Client: The target is a bacterial DUF3303 domain-containing protein: MSDNVLITVFLKHQQDKNLGEINAKLDEGEFWADFPPDGVEVVSWYVMMGIGQVATLSVPPGRLREVNLAIEKKAWGAFSTEFYPTYDFRPVQEKLRADAKAKRAG

The starting design is a 70-residue minibinder: SLSARARKIIAALLEEGRENAEENPGNKSLPRLVIESIGVVLLLASGELTPEAEQKSLDEARALYDKFLQ

Predicted starting complex, target first:
């Protein structure tokens, strides 16, 4: 059982940059080699075509500053970033769906 | 009631906020992240995932943060 918190990061394309410029900035900062820091788990990481990327990280609670700073430094000039604390809604959604179907049948 | 695990996580989050306030007092995004993370922990511990519980958990998280740091 993990004591980590889930943090979702949105990495949005800056509208004034093409992919070549973005990739050049990421390479300059060594983003792909350094992010996320060791000990931070990638729960999921998706590309939103035409928008950017979204990743959910499992972060030890005492390392929030480190993760926040790493993404800001390593993604600076390449992405606009937003951070959101997250929880897994699937167990709740599954129950809500089952209850709604049961109510309809009754 | 708040489990030992949840209390441990919240204590670590509060300490992270304290260290940020001391070392980077101009960084306002980290305090929000800390408060909202505590809010999620409290929400999950409440056993109710409703808008009312969300707001209550965030209010409690902010109160804990303010008490701890001020």
């Amino acid at each position: 059982m993990s004591d980590n918190v889930l943090i979702t990061v949105f990495l949005k394309h800056q509208q004034d940059k093409n992919l070549g410029e973005i990739n050049a900035k990421l390479d300059e900062g060594e983003f792909w080699a350094d992010f996320p820091p060791d000990g931070v788990e990638v729960v999921s990481w998706y590309v939103m075509m035409g928008i950017g990327q979204v990743a959910t990280l499992s972060v030890p609670p005492g390392r929030l500053r480190e993760v926040n700073l790493a993404i800001e430094k390593k993604a600076w000039g390449a992405f606009s970033t937003e951070f959101y604390p997250t929880y897994d809604f699937r167990p709740v959604q599954e129950k809500l769906r089952a209850d709604a179907k049961a109510k309809r049948a009754g | 009631s708040l489990s030992a695990r949840a209390r441990k996580i919240i204590a670590a989050l509060l300490e992270e906020g304290r260290e940020n306030a001391e070392e980077n007092p101009g960084n306002k995004s980290l305090p929000r992240l800390v408060i909202e993370s505590i809010g999620v922990v409290l929400l999950l511990a409440s056993g109710e995932l409703t808008p009312e519980a969300e707001q209550k958990s965030l209010d409690e998280a902010r109160a804990l943060y303010d008490k701890f740091l001020q």

Where do they meet?

Consultant: Binder helix 1 runs along the target's N-terminus and its P61 to R65 stretch, forming salt bridges with target D3 and R65. Helix 2 and the following loop cover a more hydrophobic surface, including target L64, P85, Y87 and V92. All structures and outcomes here are computed, not measured in an experiment.

Client: Binder S37 rests on target P85, and binder L49 on target V92. Tighter or looser binding after S37->T/L49->F?

Consultant: Tighter, as predicted. T37 in helix 2 now meets target V5, and F49 in the loop reaches target Y87 as well as V92, although binder L33 leaves P85. Added nonpolar surface probably helps, but neither replacement can be credited alone. Both enter the parent sequence, the best design so far, on which each step builds.

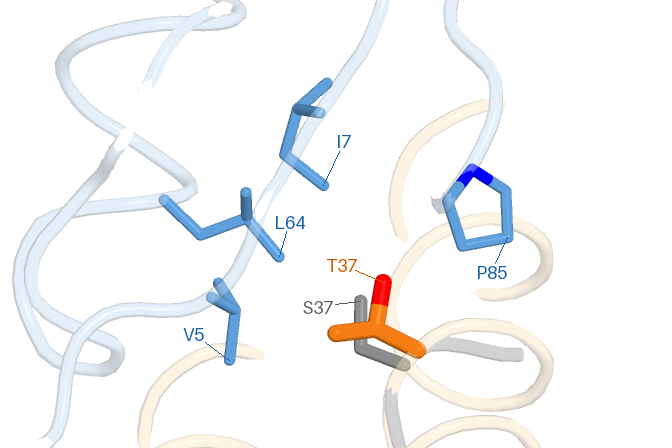
S37->T near target V5, I7, L64 and P85, with the old side chain gray, the new one orange and target residues blue. In every panel, a dashed line is a polar contact in that particular model; a bond that most other predictions lack is treated as absent in the text.

Client: In helix 1, K8 forms a salt bridge with target D3. What does K8->H do to binding?

Consultant: Nothing notable; predicted binding holds steady. H8 only grazes D3, which suggests that this salt bridge is dispensable. The parent sequence keeps K8.

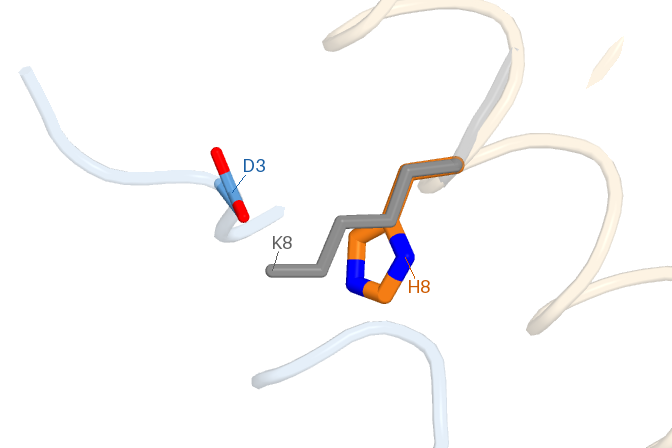
K8->H beside target D3.

Client: Binder R5 touches target M1, hydrogen-bonds to the S2 backbone and pairs with D3. Binder E16 touches target G62 and hydrogen-bonds to the L64 and R65 backbone. Where does R5->H/E16->D stand relative to the parent sequence?

Consultant: Behind it in predicted binding, so neither is kept. The backbone hydrogen bonds survive, but H5 trades the D3 salt bridge for a hydrogen bond. Either the lost charge or aspartate's shorter reach could be responsible.

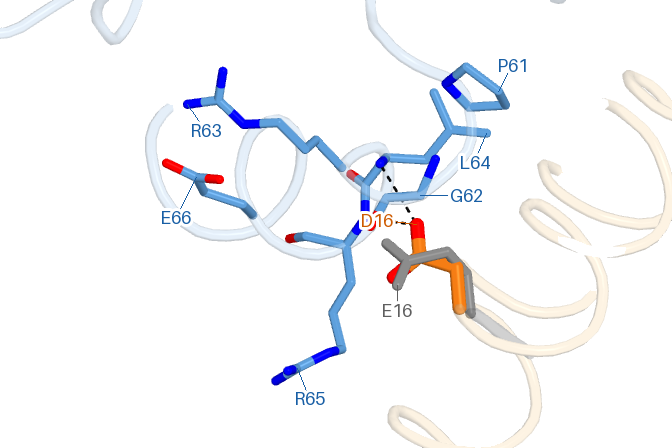
E16->D against target P61 through E66.

Client: L13 in helix 1 leans on target P61. What does L13->F do to affinity?

Consultant: Leaves it about the same in the model. F13 adds target V5 and L64, and binder R5 and E16 gain hydrogen bonds to the target backbone, while binder K8 loses its salt bridge. More contacts need not make a better design, and L13 stays.

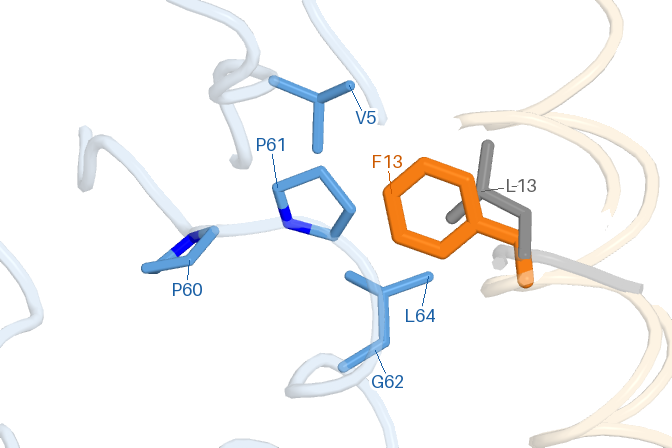
L13->F among target V5, P61 and L64.

Client: L30 in helix 2 lies against target R65 and N68. Tighter or looser after L30->F?

Consultant: Tighter, by prediction. F30 keeps both contacts and adds target L64, though binder N27 loses a hydrogen bond to N68. The broad ring probably covers L64 and the nonpolar stem of R65 better than leucine does. This replacement comes alone, so it earns the credit, and it joins the parent sequence.

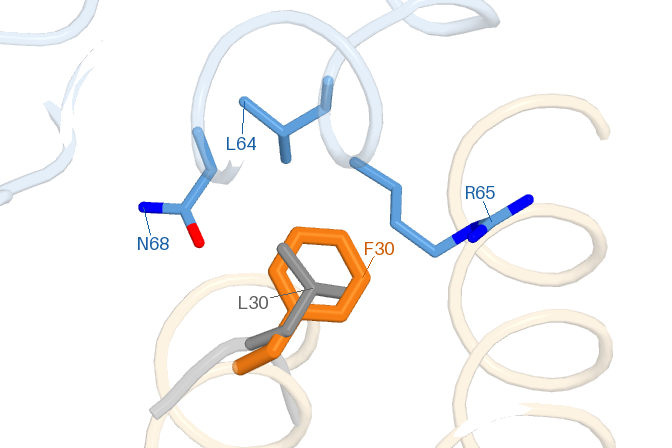
L30->F with target L64, R65 and N68.

Client: Binder E16 holds the target backbone at L64 and R65, and E36 in helix 2 touches target P85. What does E16->G/E36->D do to binding?

Consultant: Computed binding hardly moves. G16 gives up those hydrogen bonds and binder E19 loses its salt bridge to target R65, while D36 still meets P85. New contacts from binder L13 to target L64 and binder E23 to R65 may compensate. The pair is not carried forward.

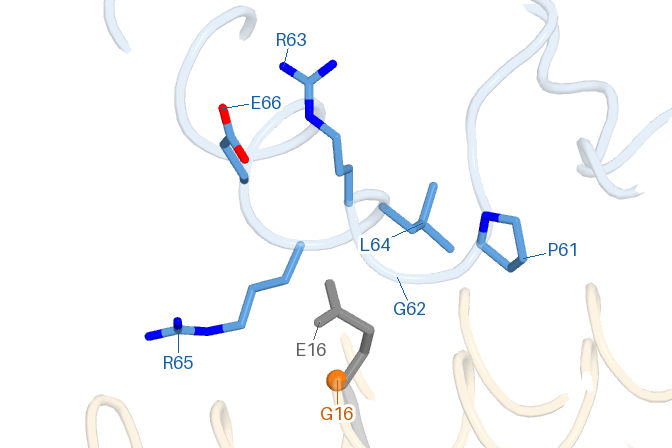
E16->G alongside target P61 through E66.

Client: E19 in helix 1 has that salt bridge to target R65, while S46 in helix 2 has no lasting target contact. Where does E19->Q/S46->D stand?

Consultant: Level with the parent sequence in predicted binding, so neither is adopted. Q19 only brushes R65, and D46 stays off the target. The E19 salt bridge seems to contribute little.

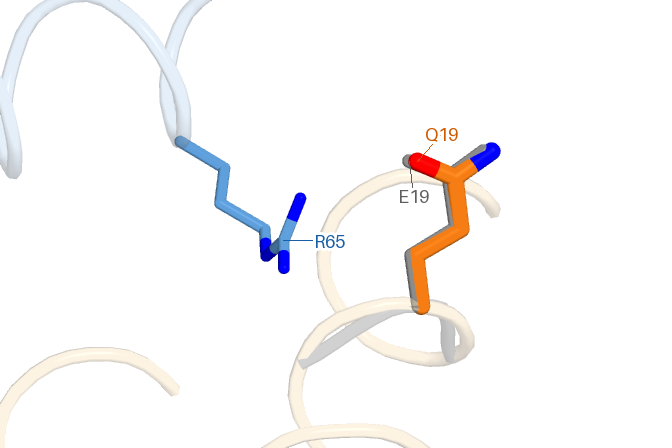
E19->Q beside target R65.

Client: A12 in helix 1 touches target P61, and binder loop residue N24 skims target R65 and L69. What does A12->I/N24->D do to affinity?

Consultant: Raises it, according to the prediction. I12 sits on P61, D24 has no consistent target contact, and binder E23 now lies against R65. Isoleucine may cover the proline ring more fully, and an extra negative charge may suit the nearby arginine, but their shares cannot be separated. Both enter the parent sequence.

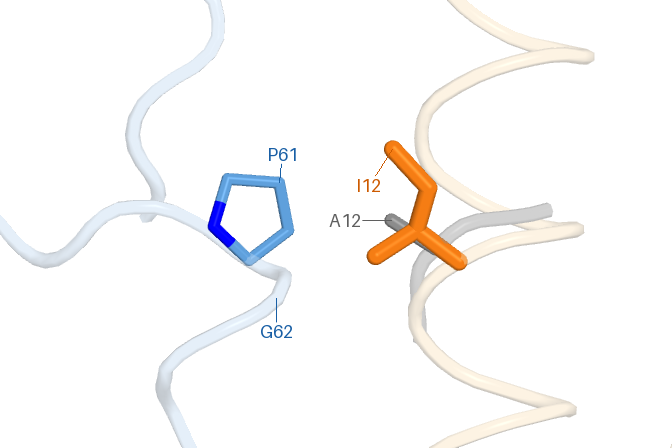
A12->I near target P61 and G62.

Client: Binder I9 contacts target D3 and P61, and binder E19 now only grazes target R65. Tighter or looser after I9->V/E19->D?

Consultant: Neither, really, in the model. Both shorter side chains keep the same contacts, so the trimmed atoms apparently matter little. The parent sequence is unchanged.

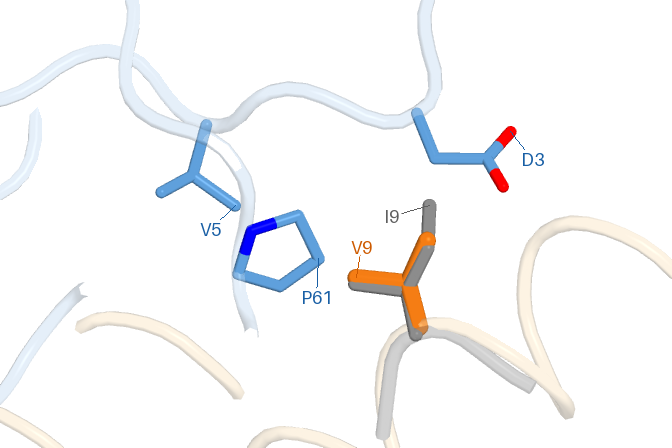
I9->V among target D3, V5 and P61.

Client: Starting from that same faint contact with target R65, what does E19->W do to binding?

Consultant: It weakens predicted binding, so E19 stays. W19 settles against R65, and the contacts don't explain the loss. Losing the charge seems an unlikely cause, since glutamine is tolerated here; the ring's bulk is a possibility.

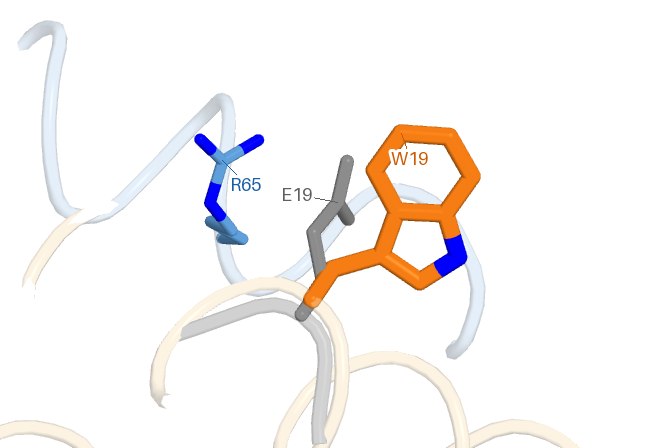
E19->W next to target R65.

Client: Binder F30 covers target L64, R65 and N68, and binder E36 touches target P85. Where does F30->D/E36->F stand relative to the parent sequence?

Consultant: Far behind in predicted binding, and it is set aside. D30 makes no stable target contact, F36 still meets P85, and binder L33 loses target F83. A small charged group is a poor cover for a nonpolar patch, so losing the ring at position 30 is the likely cause, though F36 may contribute.

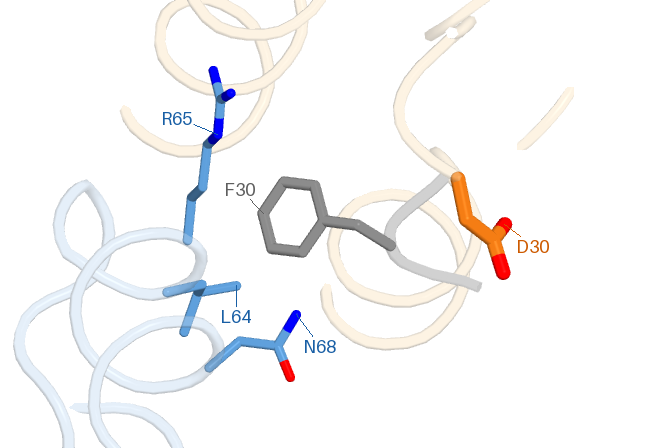
F30->D with target L64, R65 and N68.

Client: Binder R5 hydrogen-bonds to the target's S2 backbone and forms a salt bridge with its D3. What does R5->K do to affinity?

Consultant: Leaves it alone, as computed. K5 keeps the backbone bond and still touches D3, but without the salt bridge. That makes the missing bridge a less convincing explanation for R5->H/E16->D. The parent sequence retains R5.

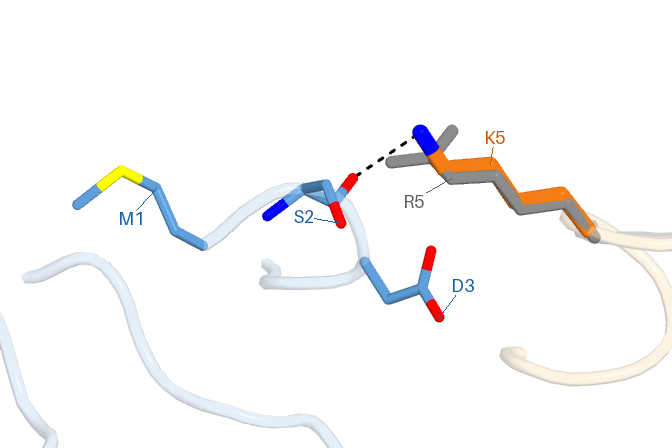
R5->K near target M1, S2 and D3.

Client: Binder E19 skims target R65, and binder E36 rests on target P85. Tighter or looser after E19->Q/E36->R?

Consultant: Neither, by prediction, and the pair is not kept. Q19 hydrogen-bonds to R65, while binder E23 no longer lies against it. R36 touches P85 just as the acidic residues do, suggesting that this contact is indifferent to charge.

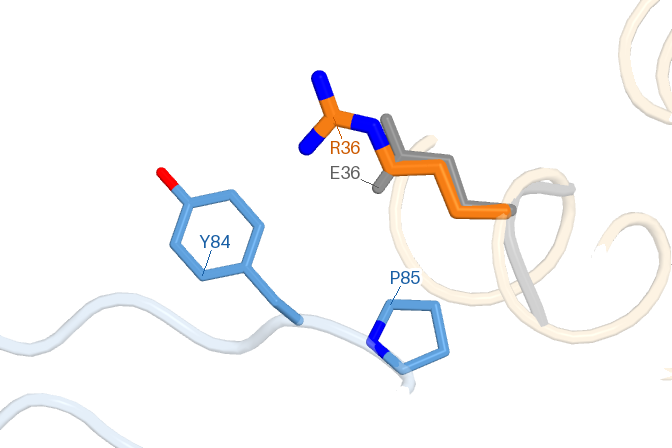
E36->R beside target Y84 and P85.

Client: Binder loop residue T50 has no regular partner on the target, and binder E19 has its light touch on R65. What does E19->K/T50->D do to binding?

Consultant: Nothing notable is predicted. K19 still grazes target R65, and D50 stays clear of the target. Both positions are probably too peripheral for these charges to count, and the parent sequence stands.

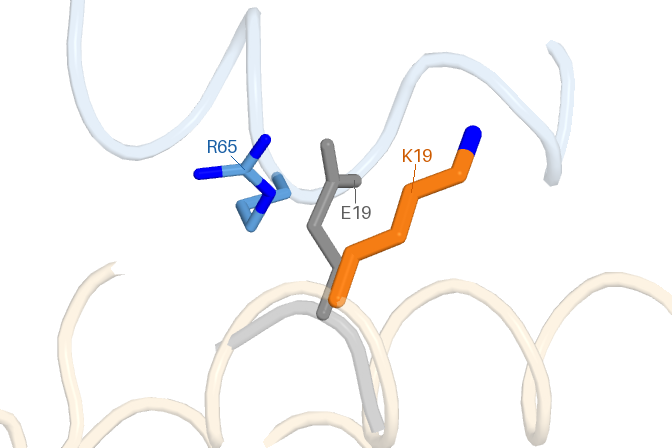
E19->K near target R65.

Client: Binder F30 lies over target L64, R65 and N68, and L44 in helix 2 meets target Y87. Where does F30->R/L44->Q stand?

Consultant: Far behind the parent sequence in modelled binding, so both are dropped. R30 leaves its patch for a salt bridge with target E72, while Q44 remains on Y87. Binder N20 gains target R65, and binder R32 bonds to the target's F83 backbone. These gains apparently cannot replace hydrophobic cover, lost at position 30 and perhaps also at 44.

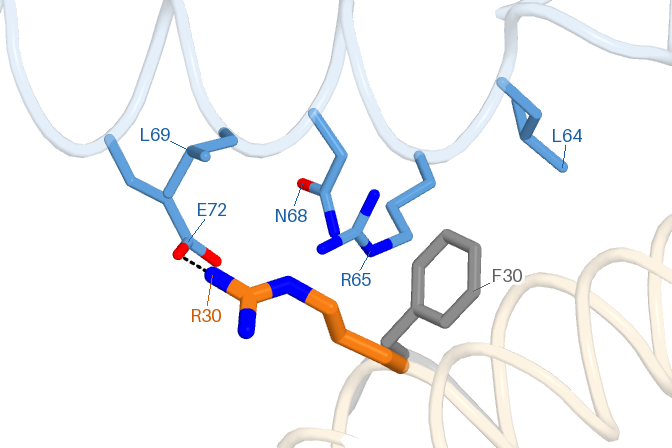
F30->R among target L64, R65, N68 and E72.

Client: Binder I9 touches target D3 and P61, and binder E16 meets target G62 and bonds to the L64 and R65 backbone. What does I9->L/E16->V do to affinity?

Consultant: Reduces it, in the prediction. L9 keeps its contacts, while V16 retains only G62, and binder N20 picks up a hydrogen bond to R65. The glycine variant loses the same backbone bonds without harm, so valine's branched shape in a helix, or leucine's fit at position 9, may matter more. Neither is kept.

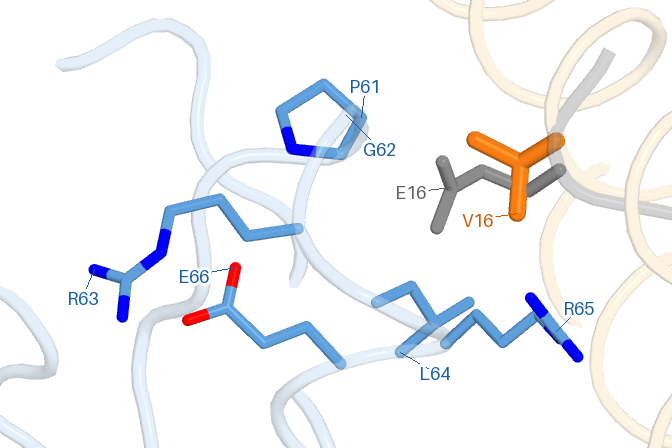
E16->V facing target P61 through E66.

Client: V40 in helix 2 contacts target P85 and Y87, and binder E19 brushes target R65. Tighter or looser after E19->K/V40->L?

Consultant: Neither, really, as modelled. L40 adds target T86, K19 lies along R65, and binder N27 regains its hydrogen bond to target N68. Valine may already cover this spot well enough, and the parent sequence stays as it is.

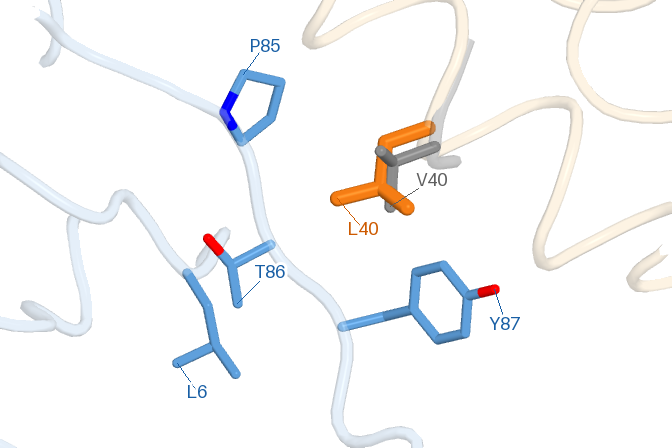
V40->L near target P85, T86 and Y87.

Client: And what does E19->K alone do to binding, given glutamate's marginal contact with target R65?

Consultant: Predicted binding holds steady, and E19 remains. K19 makes equally slight contact. Since this step isolates the charge reversal, it is good evidence that charge matters little here.

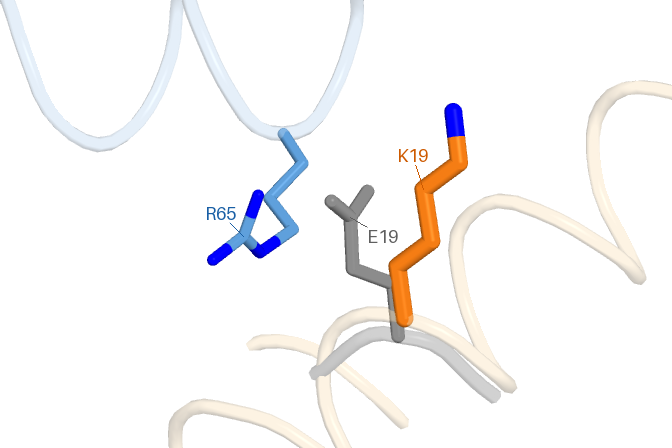
E19->K with target R65.

Client: Which design ranks best overall?

Consultant: The one carrying A12->I/N24->D/L30->F/S37->T/L49->F. It is predicted to bind far better than the start, with a confidently modelled interface: SLSARARKIIAILLEEGRENAEEDPGNKSFPRLVIETIGVVLLLASGEFTPEAEQKSLDEARALYDKFLQ

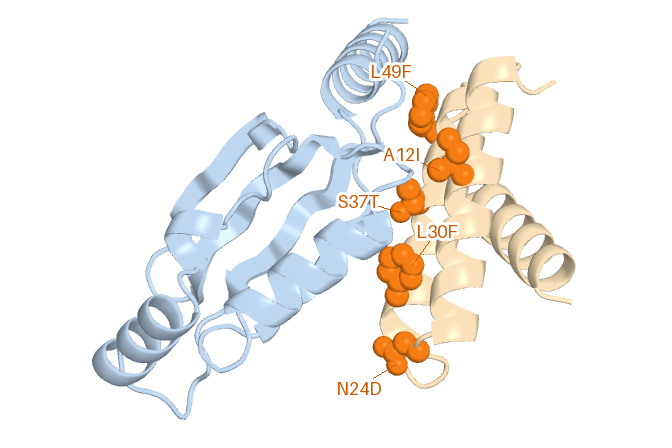
The final complex, with the target pale blue, the binder pale orange and side chains that differ from the start as orange spheres.

Client: What does this target want from a binder?

Consultant: The predictions favor hydrophobic cover, most clearly phenylalanine at binder position 30, over target L64, R65 and N68. They also favor binder T37 on target V5 together with binder F49 on target Y87 and V92, and binder I12 on target P61 together with binder D24, though each is supported only as a pair. Nonpolar binder residues I9, L13, L33, V40, L43 and L44 complete that surface.

Around it, binder R5 and E16 hydrogen-bond to the target backbone and are the safer choices, although some replacements are tolerated. Individual salt bridges from binder positions 5, 8 and 19 appear dispensable, and positions 19 and 36 accept either charge. The predictions argue against tryptophan at 19, the pairs R5->H/E16->D and I9->L/E16->V, and above all variants that put a charged side chain in place of the ring at 30.